An arginine, the second of a back-to-back pair on a helix, marks this site on the peptidase M20 dimerisation domain-containing protein from Homalodisca liturata. Nonpolar side chains follow it along the helix, and an extended strand runs nearby. The binder was a 64-residue minibinder built from strands and loops.

Target sequence: MASILSHAPRNPEVPIVAVENFLVELSPDKWYDVGAIVLSDIVRGLTLESFTQMTPVPSAIVAMAQEETPADYLTSAQGFKIPIGSLMASNLHVHPSEWHQAMTGVSRREMILLAARSLVNIYKNSLL

Starting binder: MRPVDGGRIEFDDPRRGRKIRLEWYEDEDDDDLYLVLTVSDKATGEVLSRQTVNVDNDEVTVEN

A model of the two together, with the target as the first chain:
Amino acid sequence: MASILSHAPRNPEVPIVAVENFLVELSPDKWYDVGAIVLSDIVRGLTLESFTQMTPVPSAIVAMAQEETPADYLTSAQGFKIPIGSLMASNLHVHPSEWHQAMTGVSRREMILLAARSLVNIYKNSLL
Amino acid sequence: MRPVDGGRIEFDDPRRGRKIRLEWYEDEDDDDLYLVLTVSDKATGEVLSRQTVNVDNDEVTVEN
Repeated sequence: MASILSHAPRNPEVPIVAVENFLVELSPDKWYDVGAIVLSDIVRGLTLESFTQMTPVPSAIVAMAQEETPADYLTSAQGFKIPIGSLMASNLHVHPSEWHQAMTGVSRREMILLAARSLVNIYKNSLL
Repeated sequence: MRPVDGGRIEFDDPRRGRKIRLEWYEDEDDDDLYLVLTVSDKATGEVLSRQTVNVDNDEVTVEN
């Protein structure tokens, strides 16, 4: 959220859009990668989000990423993204851009596009 | 990597007299998927801003 606001638009009528991936632990040792698209309409005071489907991440991969990450860095919502994608790609023997496809049969670009289309329609519904 | 057909969603923000458009396409040269959010003045057609998101590297470019 803070990085979205630090990238202030030159025209306040323009909603600010950002895309990020993060890990979530839904139950003990059940980790998932989730993409989020965030839209901020500063003039209207609106912040809206849409999320991709979740992609499971083996707990062993999360453990490896945690071992390589300082404890103070782990308080960041974005602390694992780069290591997780590289570790998953290495584990699956694919290019880093392909690990979502390899795991689920759905590419990250497809996941993000669907989330973006959803977000734009949510935004449409939030306008008068 | 799977090709994605281009497309668009377009609607009005009537309270501000704006047209809002989301477009997407794969660039022929780099094969990256781009999302383009355009805000324009509905009455004049003037583009007030354009944001481009490169989905494959998460880069955002803003033009006003």

All structures and outcomes here were computed, and real binding may differ.

At the start, binder E26 and D56 formed salt bridges with that arginine, target R109. Binder I9, F11, L22 and W24 lay along the target helix from L113 to L127, and binder Q51 hydrogen bonded to the target backbone at P15 and V17. Each round's edits were made to the working design, the best binder up to that point.

Round 1 made R15G/R16F/Y25F, and the predicted outcome was a decline in binding. Binder G15 removed a positive charge near target R44, but F16, while still lying against target V43 and R44, could not keep the salt bridge to D41. Position 25 stayed off the interface. The lost bridge may have mattered, though the edits were not separated.

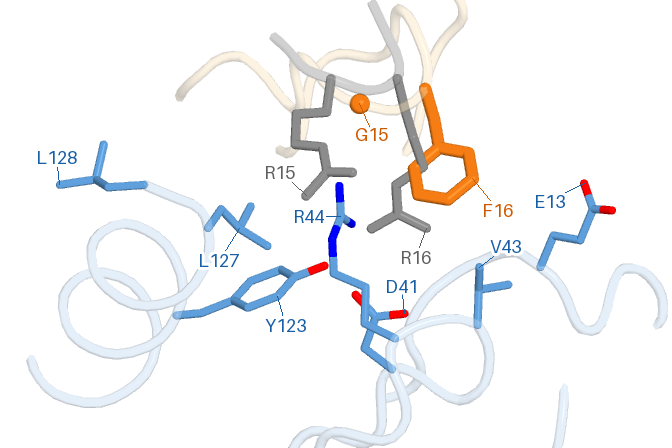
R16F and R15G near target D41, V43 and R44, with old side chains gray, new ones orange and target residues blue. These views use one predicted model apiece and draw its polar contacts as dashes; a bond that most other predictions lack is treated as absent in the text.

In round 2 the binder took on I9F, and its modelled engagement was severely impaired. I9, on the first strand, had rested against target R117. The variant gave no reliable pose, so a lack of room for the ring was only a guess.

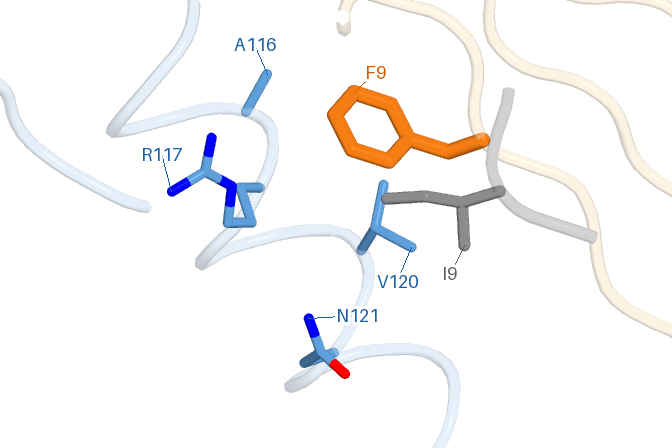
I9F beside target A116, R117 and V120.

After W24L/V55T in round 3, the binder showed a large predicted gain in affinity, and its pose shifted. The smaller L24 lay on target I112 and L113 instead of L113 and R117. T55 kept valine's contact with target I112 and its backbone bond to R108, and added packing on V19 and hydrogen bonds to N21 and R108. Threonine is shaped like valine but carries a hydroxyl, which plausibly suited this partly polar spot. Both edits entered the working design.

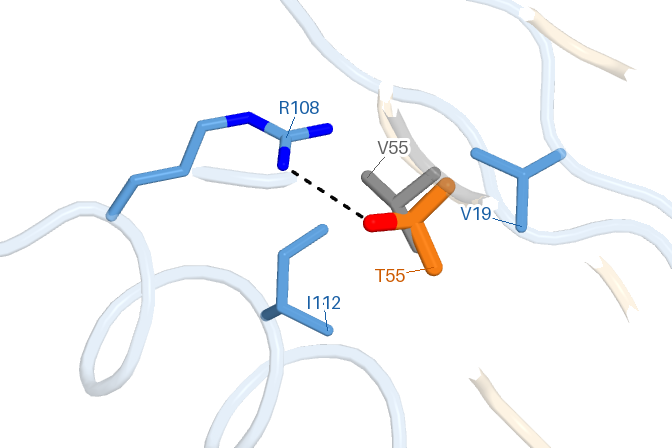
V55T by target V19, R108 and I112, with the old binder laid onto the new pose.

Round 4's L33S mutant was expected to bind far less avidly. L33, on the third strand, had covered target R108, R109 and I112, whereas serine only grazed R109. Arginine stems offer nonpolar surface, and serine was probably too short and polar to bury it.

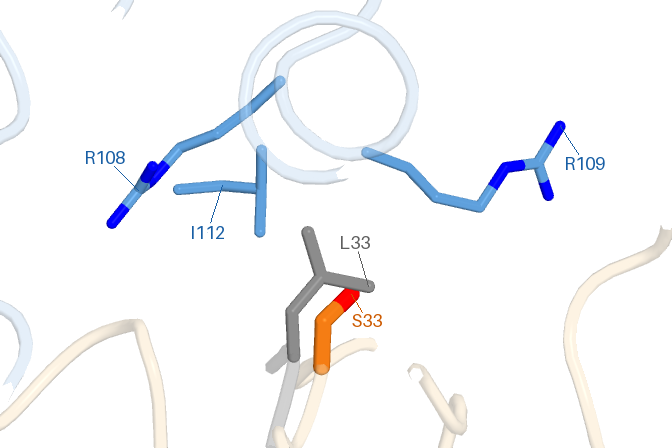
L33S facing target R108, R109 and I112.

The G7F/D56N variant of round 5 was predicted to be much less able to bind. Loop residue F7 reached target L113, A116 and R117, but binder L24 lost L113, and N56 gave up the salt bridge that D56 now made with target R108. The ring may have displaced existing packing or strained a loop that needed glycine.

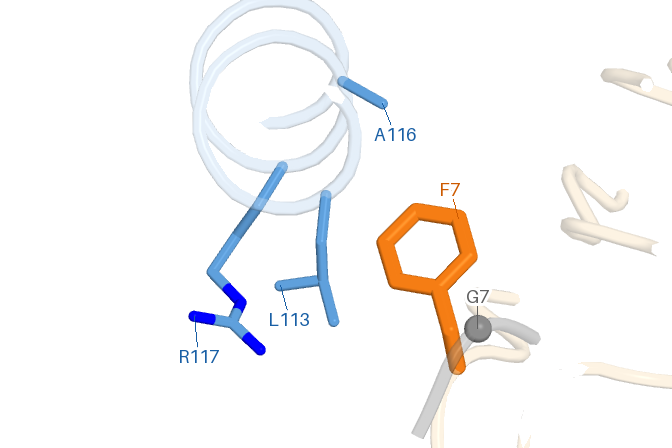
G7F near target L113, A116 and R117.

Round 6 brought G6L/D12V, and computed binding declined. Position 6 kept its backbone hydrogen bond to target R117 without gaining any packing, and position 12 lost a marginal touch on target L127. These contacts did not explain the drop.

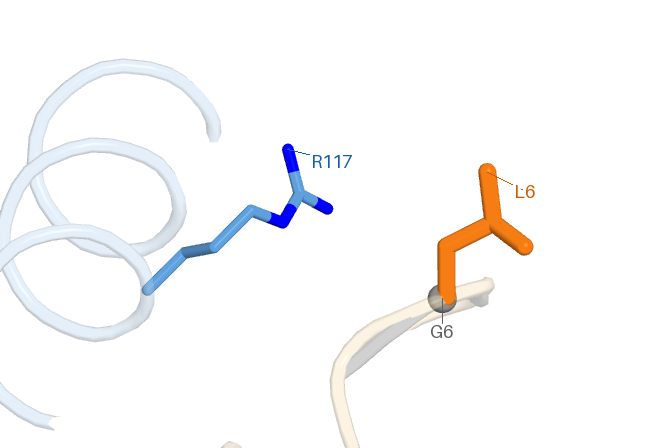
G6L next to target R117.

With L35Y/L48T in round 7, predicted engagement was badly impaired. Binder L35 had packed against target I37, while L48 had no lasting contact. No dependable pose emerged, but a large, hydroxyl-bearing ring may have fitted poorly at that nonpolar spot.

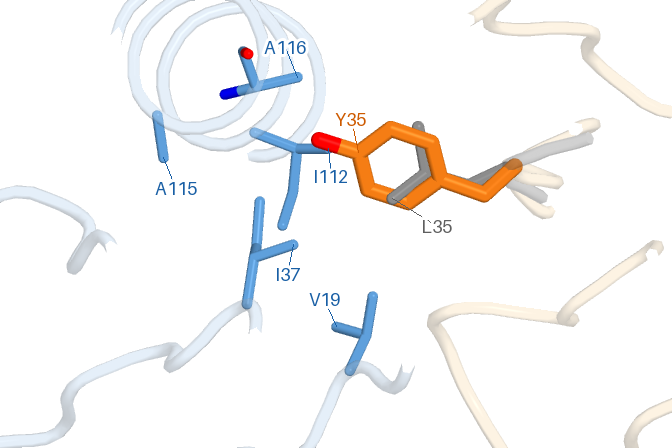
L35Y among target V19, I37, I112 and A116.

After D56Q in round 8, modelled affinity was about level, and the working design stayed as it was. Glutamine lay against target R108 in place of the salt bridge, and binder D58 lost its hydrogen bond to target N21. The charge at 56 therefore looked dispensable, which cast more suspicion on G7F in round 5.

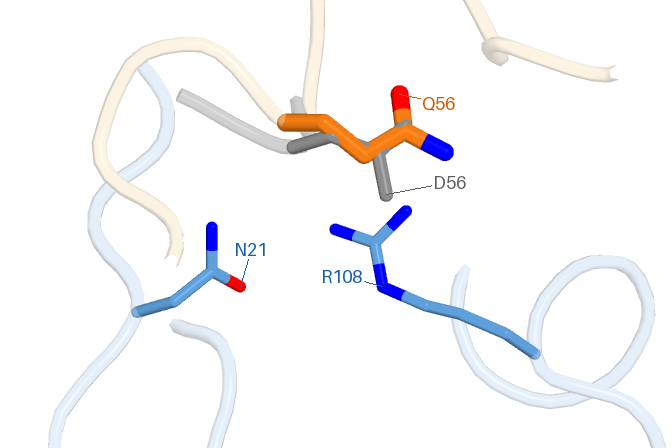
D56Q beside target N21 and R108.

Round 9's R16K/L33F/V62Q mutant was expected to bind much less avidly. Binder K16 traded packing on target V43 for a salt bridge with E13, and Q62 merely brushed target R10. F33 held target R108 and R109 but missed I112, and binder T55 lost a hydrogen bond to R108. As with serine, losing I112 was a plausible cost.

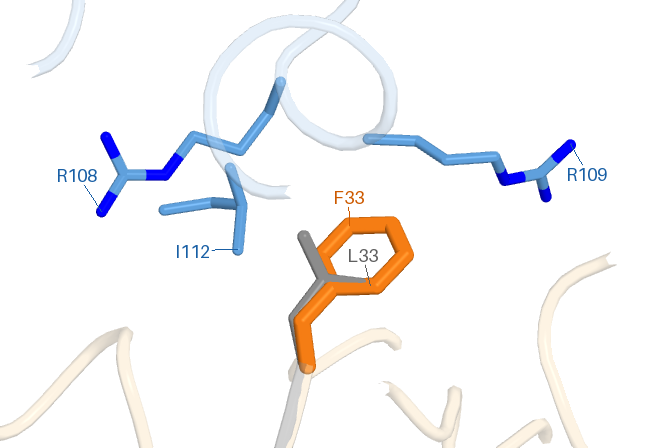
L33F against target R108, R109 and I112.

In round 10, G6V/L22K/D58E left the binder far less able to bind in the model, with no trustworthy pose. Binder G6 had hydrogen bonded to target R117, L22 had packed on V120, and D58 had hydrogen bonded to N21. Putting lysine's charge against a valine was one likely problem.

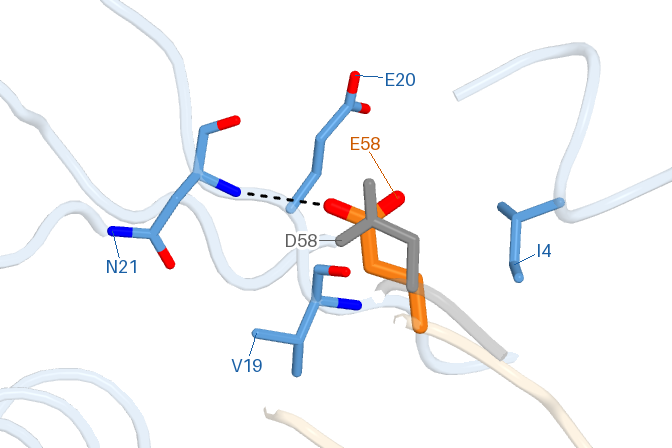
D58E near target V19, E20 and N21.

Round 11 introduced V4F/L37I, and the predicted result was a steep decline. Binder F4 touched target R109 just as valine had. L37 had spanned target P15, I16 and V17, but isoleucine, which branches closer to the backbone, kept only V17. Side-chain shape seemed to matter here, although V4F could have contributed.

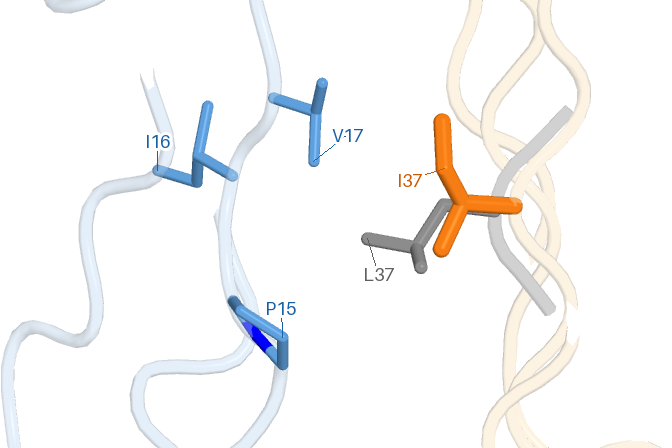
L37I along target P15, I16 and V17.

When the binder took on R18V/Q51E/T55V in round 12, its computed engagement was impaired and the pose moved. Binder V18 lost arginine's salt bridge and hydrogen bond to target E13. E51 kept the bond to the target backbone at V17 but not at P15, and V55 no longer hydrogen bonded to target R108. Every edit removed polar contacts, so none could be singled out.

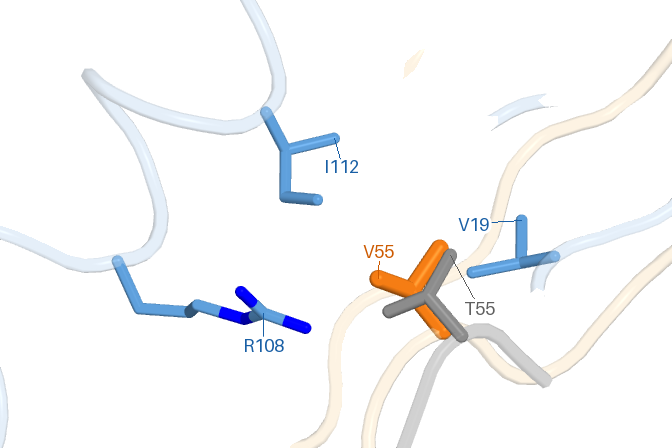
T55V by target V19, R108 and I112.

Round 13 returned to I9F, and the binder showed a predicted gain in affinity. Isoleucine had touched target R117 and V120, and the ring covered L113 and A116 as well. In round 2, bulky binder W24 had occupied L113 and R117, so its replacement by leucine, or the accompanying shift in pose, probably made room. F9 joined the working design.

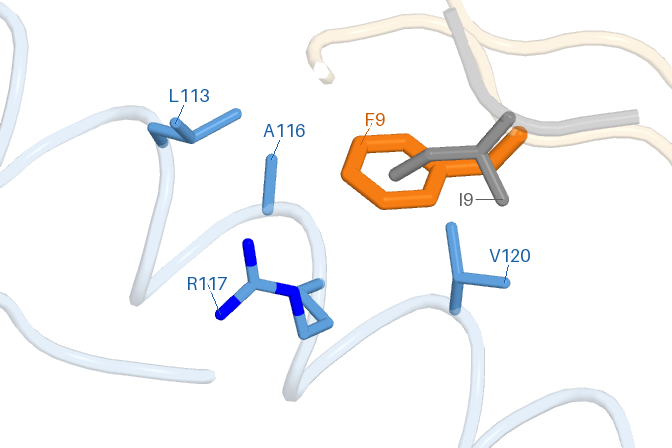
I9F over target L113, A116, R117 and V120.

The L22Y/L48F mutant of round 14 was expected to bind far less avidly. Binder Y22 kept target V120 and reached V17 and L39, while F48 made no steady contact. However, binder L37 lost target I16 and binder V39 lost target V14, suggesting that the added bulk disturbed neighbouring packing.

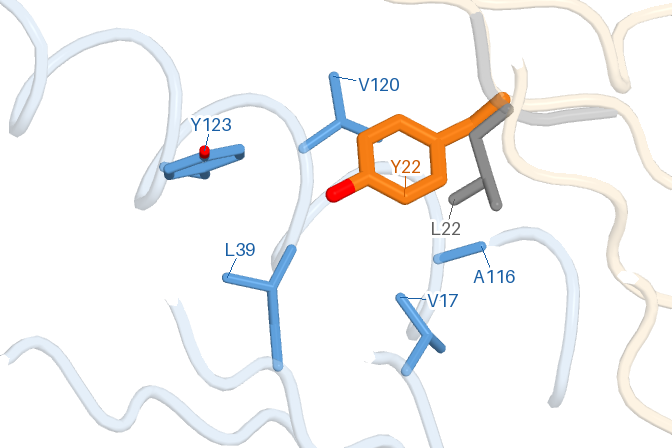
L22Y among target V17, L39 and V120.

Round 15's D31T/L48Q/Q51A variant was predicted to be less able to bind. Binder T31 preserved the hydrogen bond to target S97, though not the packing, and position 48 gave up only glancing contacts. A51 lost glutamine's bonds to the target backbone at P15 and V17 and its packing on I16, the likeliest cause.

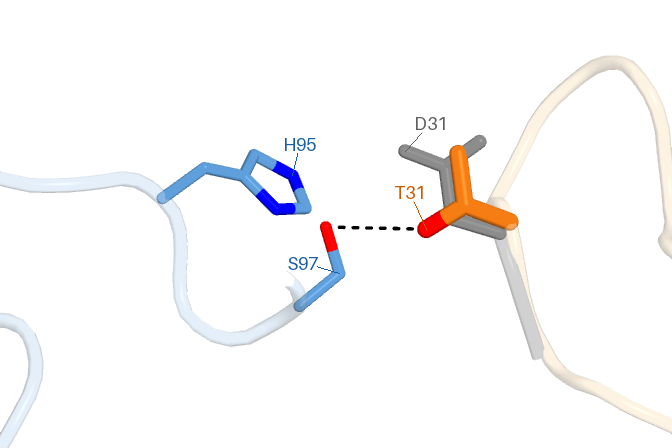
D31T near target H95 and S97.

Round 16 made L35K/L48F/S49A, and modelled binding fell sharply, leaving no credible pose. Binder L35 had rested on target I37 and S49 on V14, with L48 at the fringe. Lysine, like tyrosine earlier, brought a polar group to a nonpolar patch, though both came with an edit at 48.

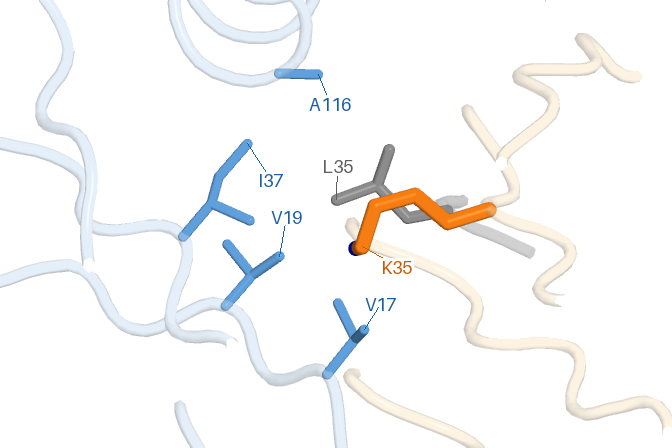
L35K facing target V17, V19, I37 and A116.

With V4Y/Q51W in round 17, expected engagement was impaired. Binder Y4 added target L113 to its contact with R109. W51 spread over target H7, A8, I16 and V17, but lost the hydrogen bond to the P15 backbone. Extra surface apparently did not substitute for glutamine's amide, which can both donate and accept hydrogen bonds.

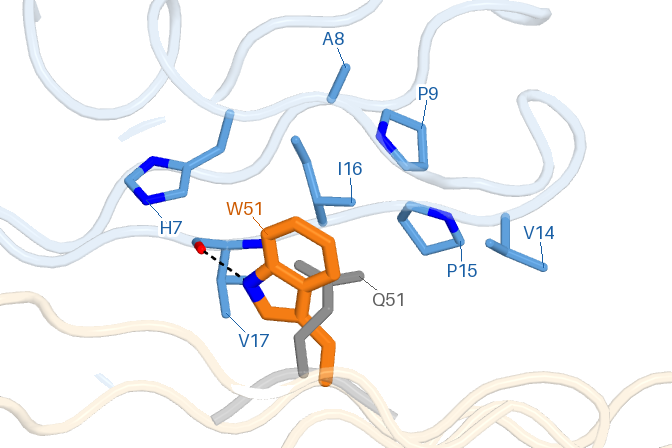
Q51W by target H7, A8, P15, I16 and V17.

After R15G/D31F/D58G in round 18, the binder showed a gain in predicted affinity. Binder G15 gave up a hydrogen bond to the backbone of target L128, while neighbouring binder P14 gained a backbone bond to R44 and packing on L127. F31 exchanged target S97 for packing on H95, and G58 dropped a salt bridge with target K81. Ring packing or a freer loop may have helped, but no edit was isolated. All three entered the working design.

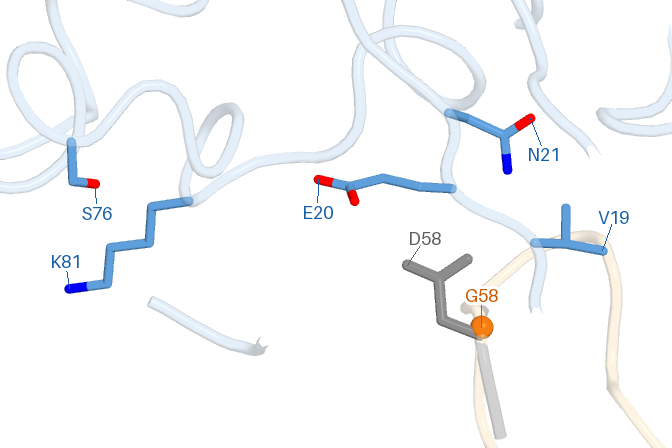
D58G near target V19, N21 and K81.

Round 19's R16Y/E26R mutant was expected to bind about as well as the working design, and was not kept. Binder Y16 swapped arginine's bonds to target E13 for packing on V43 and R44, removing a like-charge pairing with R44. R26 turned a salt bridge with target R109 into a like-charge pairing. Either the effects offset each other or these charges mattered little.

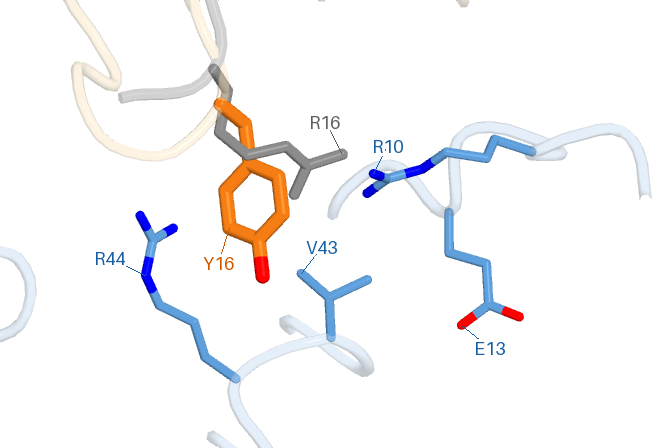
R16Y among target E13, V43 and R44.

The best design was thus the one from round 18, carrying I9F/R15G/W24L/D31F/V55T/D58G. It had a confidently modelled interface and was predicted to bind far better than the start.

Final binder: MRPVDGGRFEFDDPGRGRKIRLELYEDEDDFDLYLVLTVSDKATGEVLSRQTVNTDNGEVTVEN

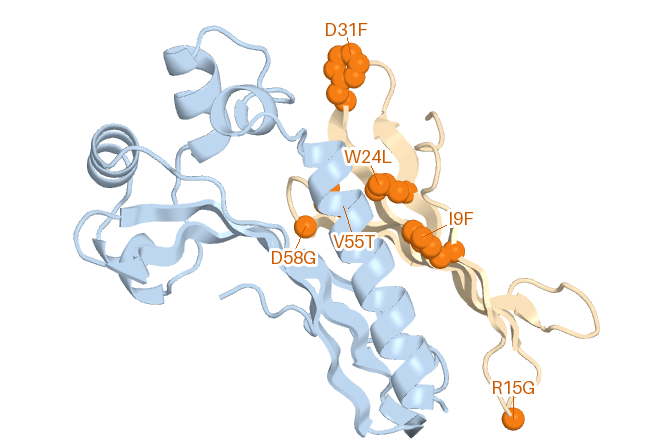
The final complex, with the target pale blue, the binder pale orange and side chains that differ from the start as orange spheres.

Overall, the predictions favored well-fitted nonpolar cover along the target helix: binder L33 on R108, R109 and I112, L24 on I112 and L113, F9 from L113 to V120, and L22 and F11 around V120. The ring at 9 paid off only once L24 and T55 were present. Leucines at binder 35 and 37 appeared to suit target I37 and the P15 to V17 stretch. The favored polar anchors were binder Q51, bonding to that stretch's backbone, and T55, bonding to target N21 and R108. Binder F31 on target H95 and glycines at 15 and 58 were favored as a set.

The predictions argued against serine at binder 33 and, less directly, against lysine or tyrosine at 22 and 35, larger residues in place of glycines 6 and 7, and replacing Q51. Salt bridges from binder 56, and perhaps 26 and 58, looked negotiable, while added contacts often failed to help when existing packing or hydrogen bonds were lost along the way.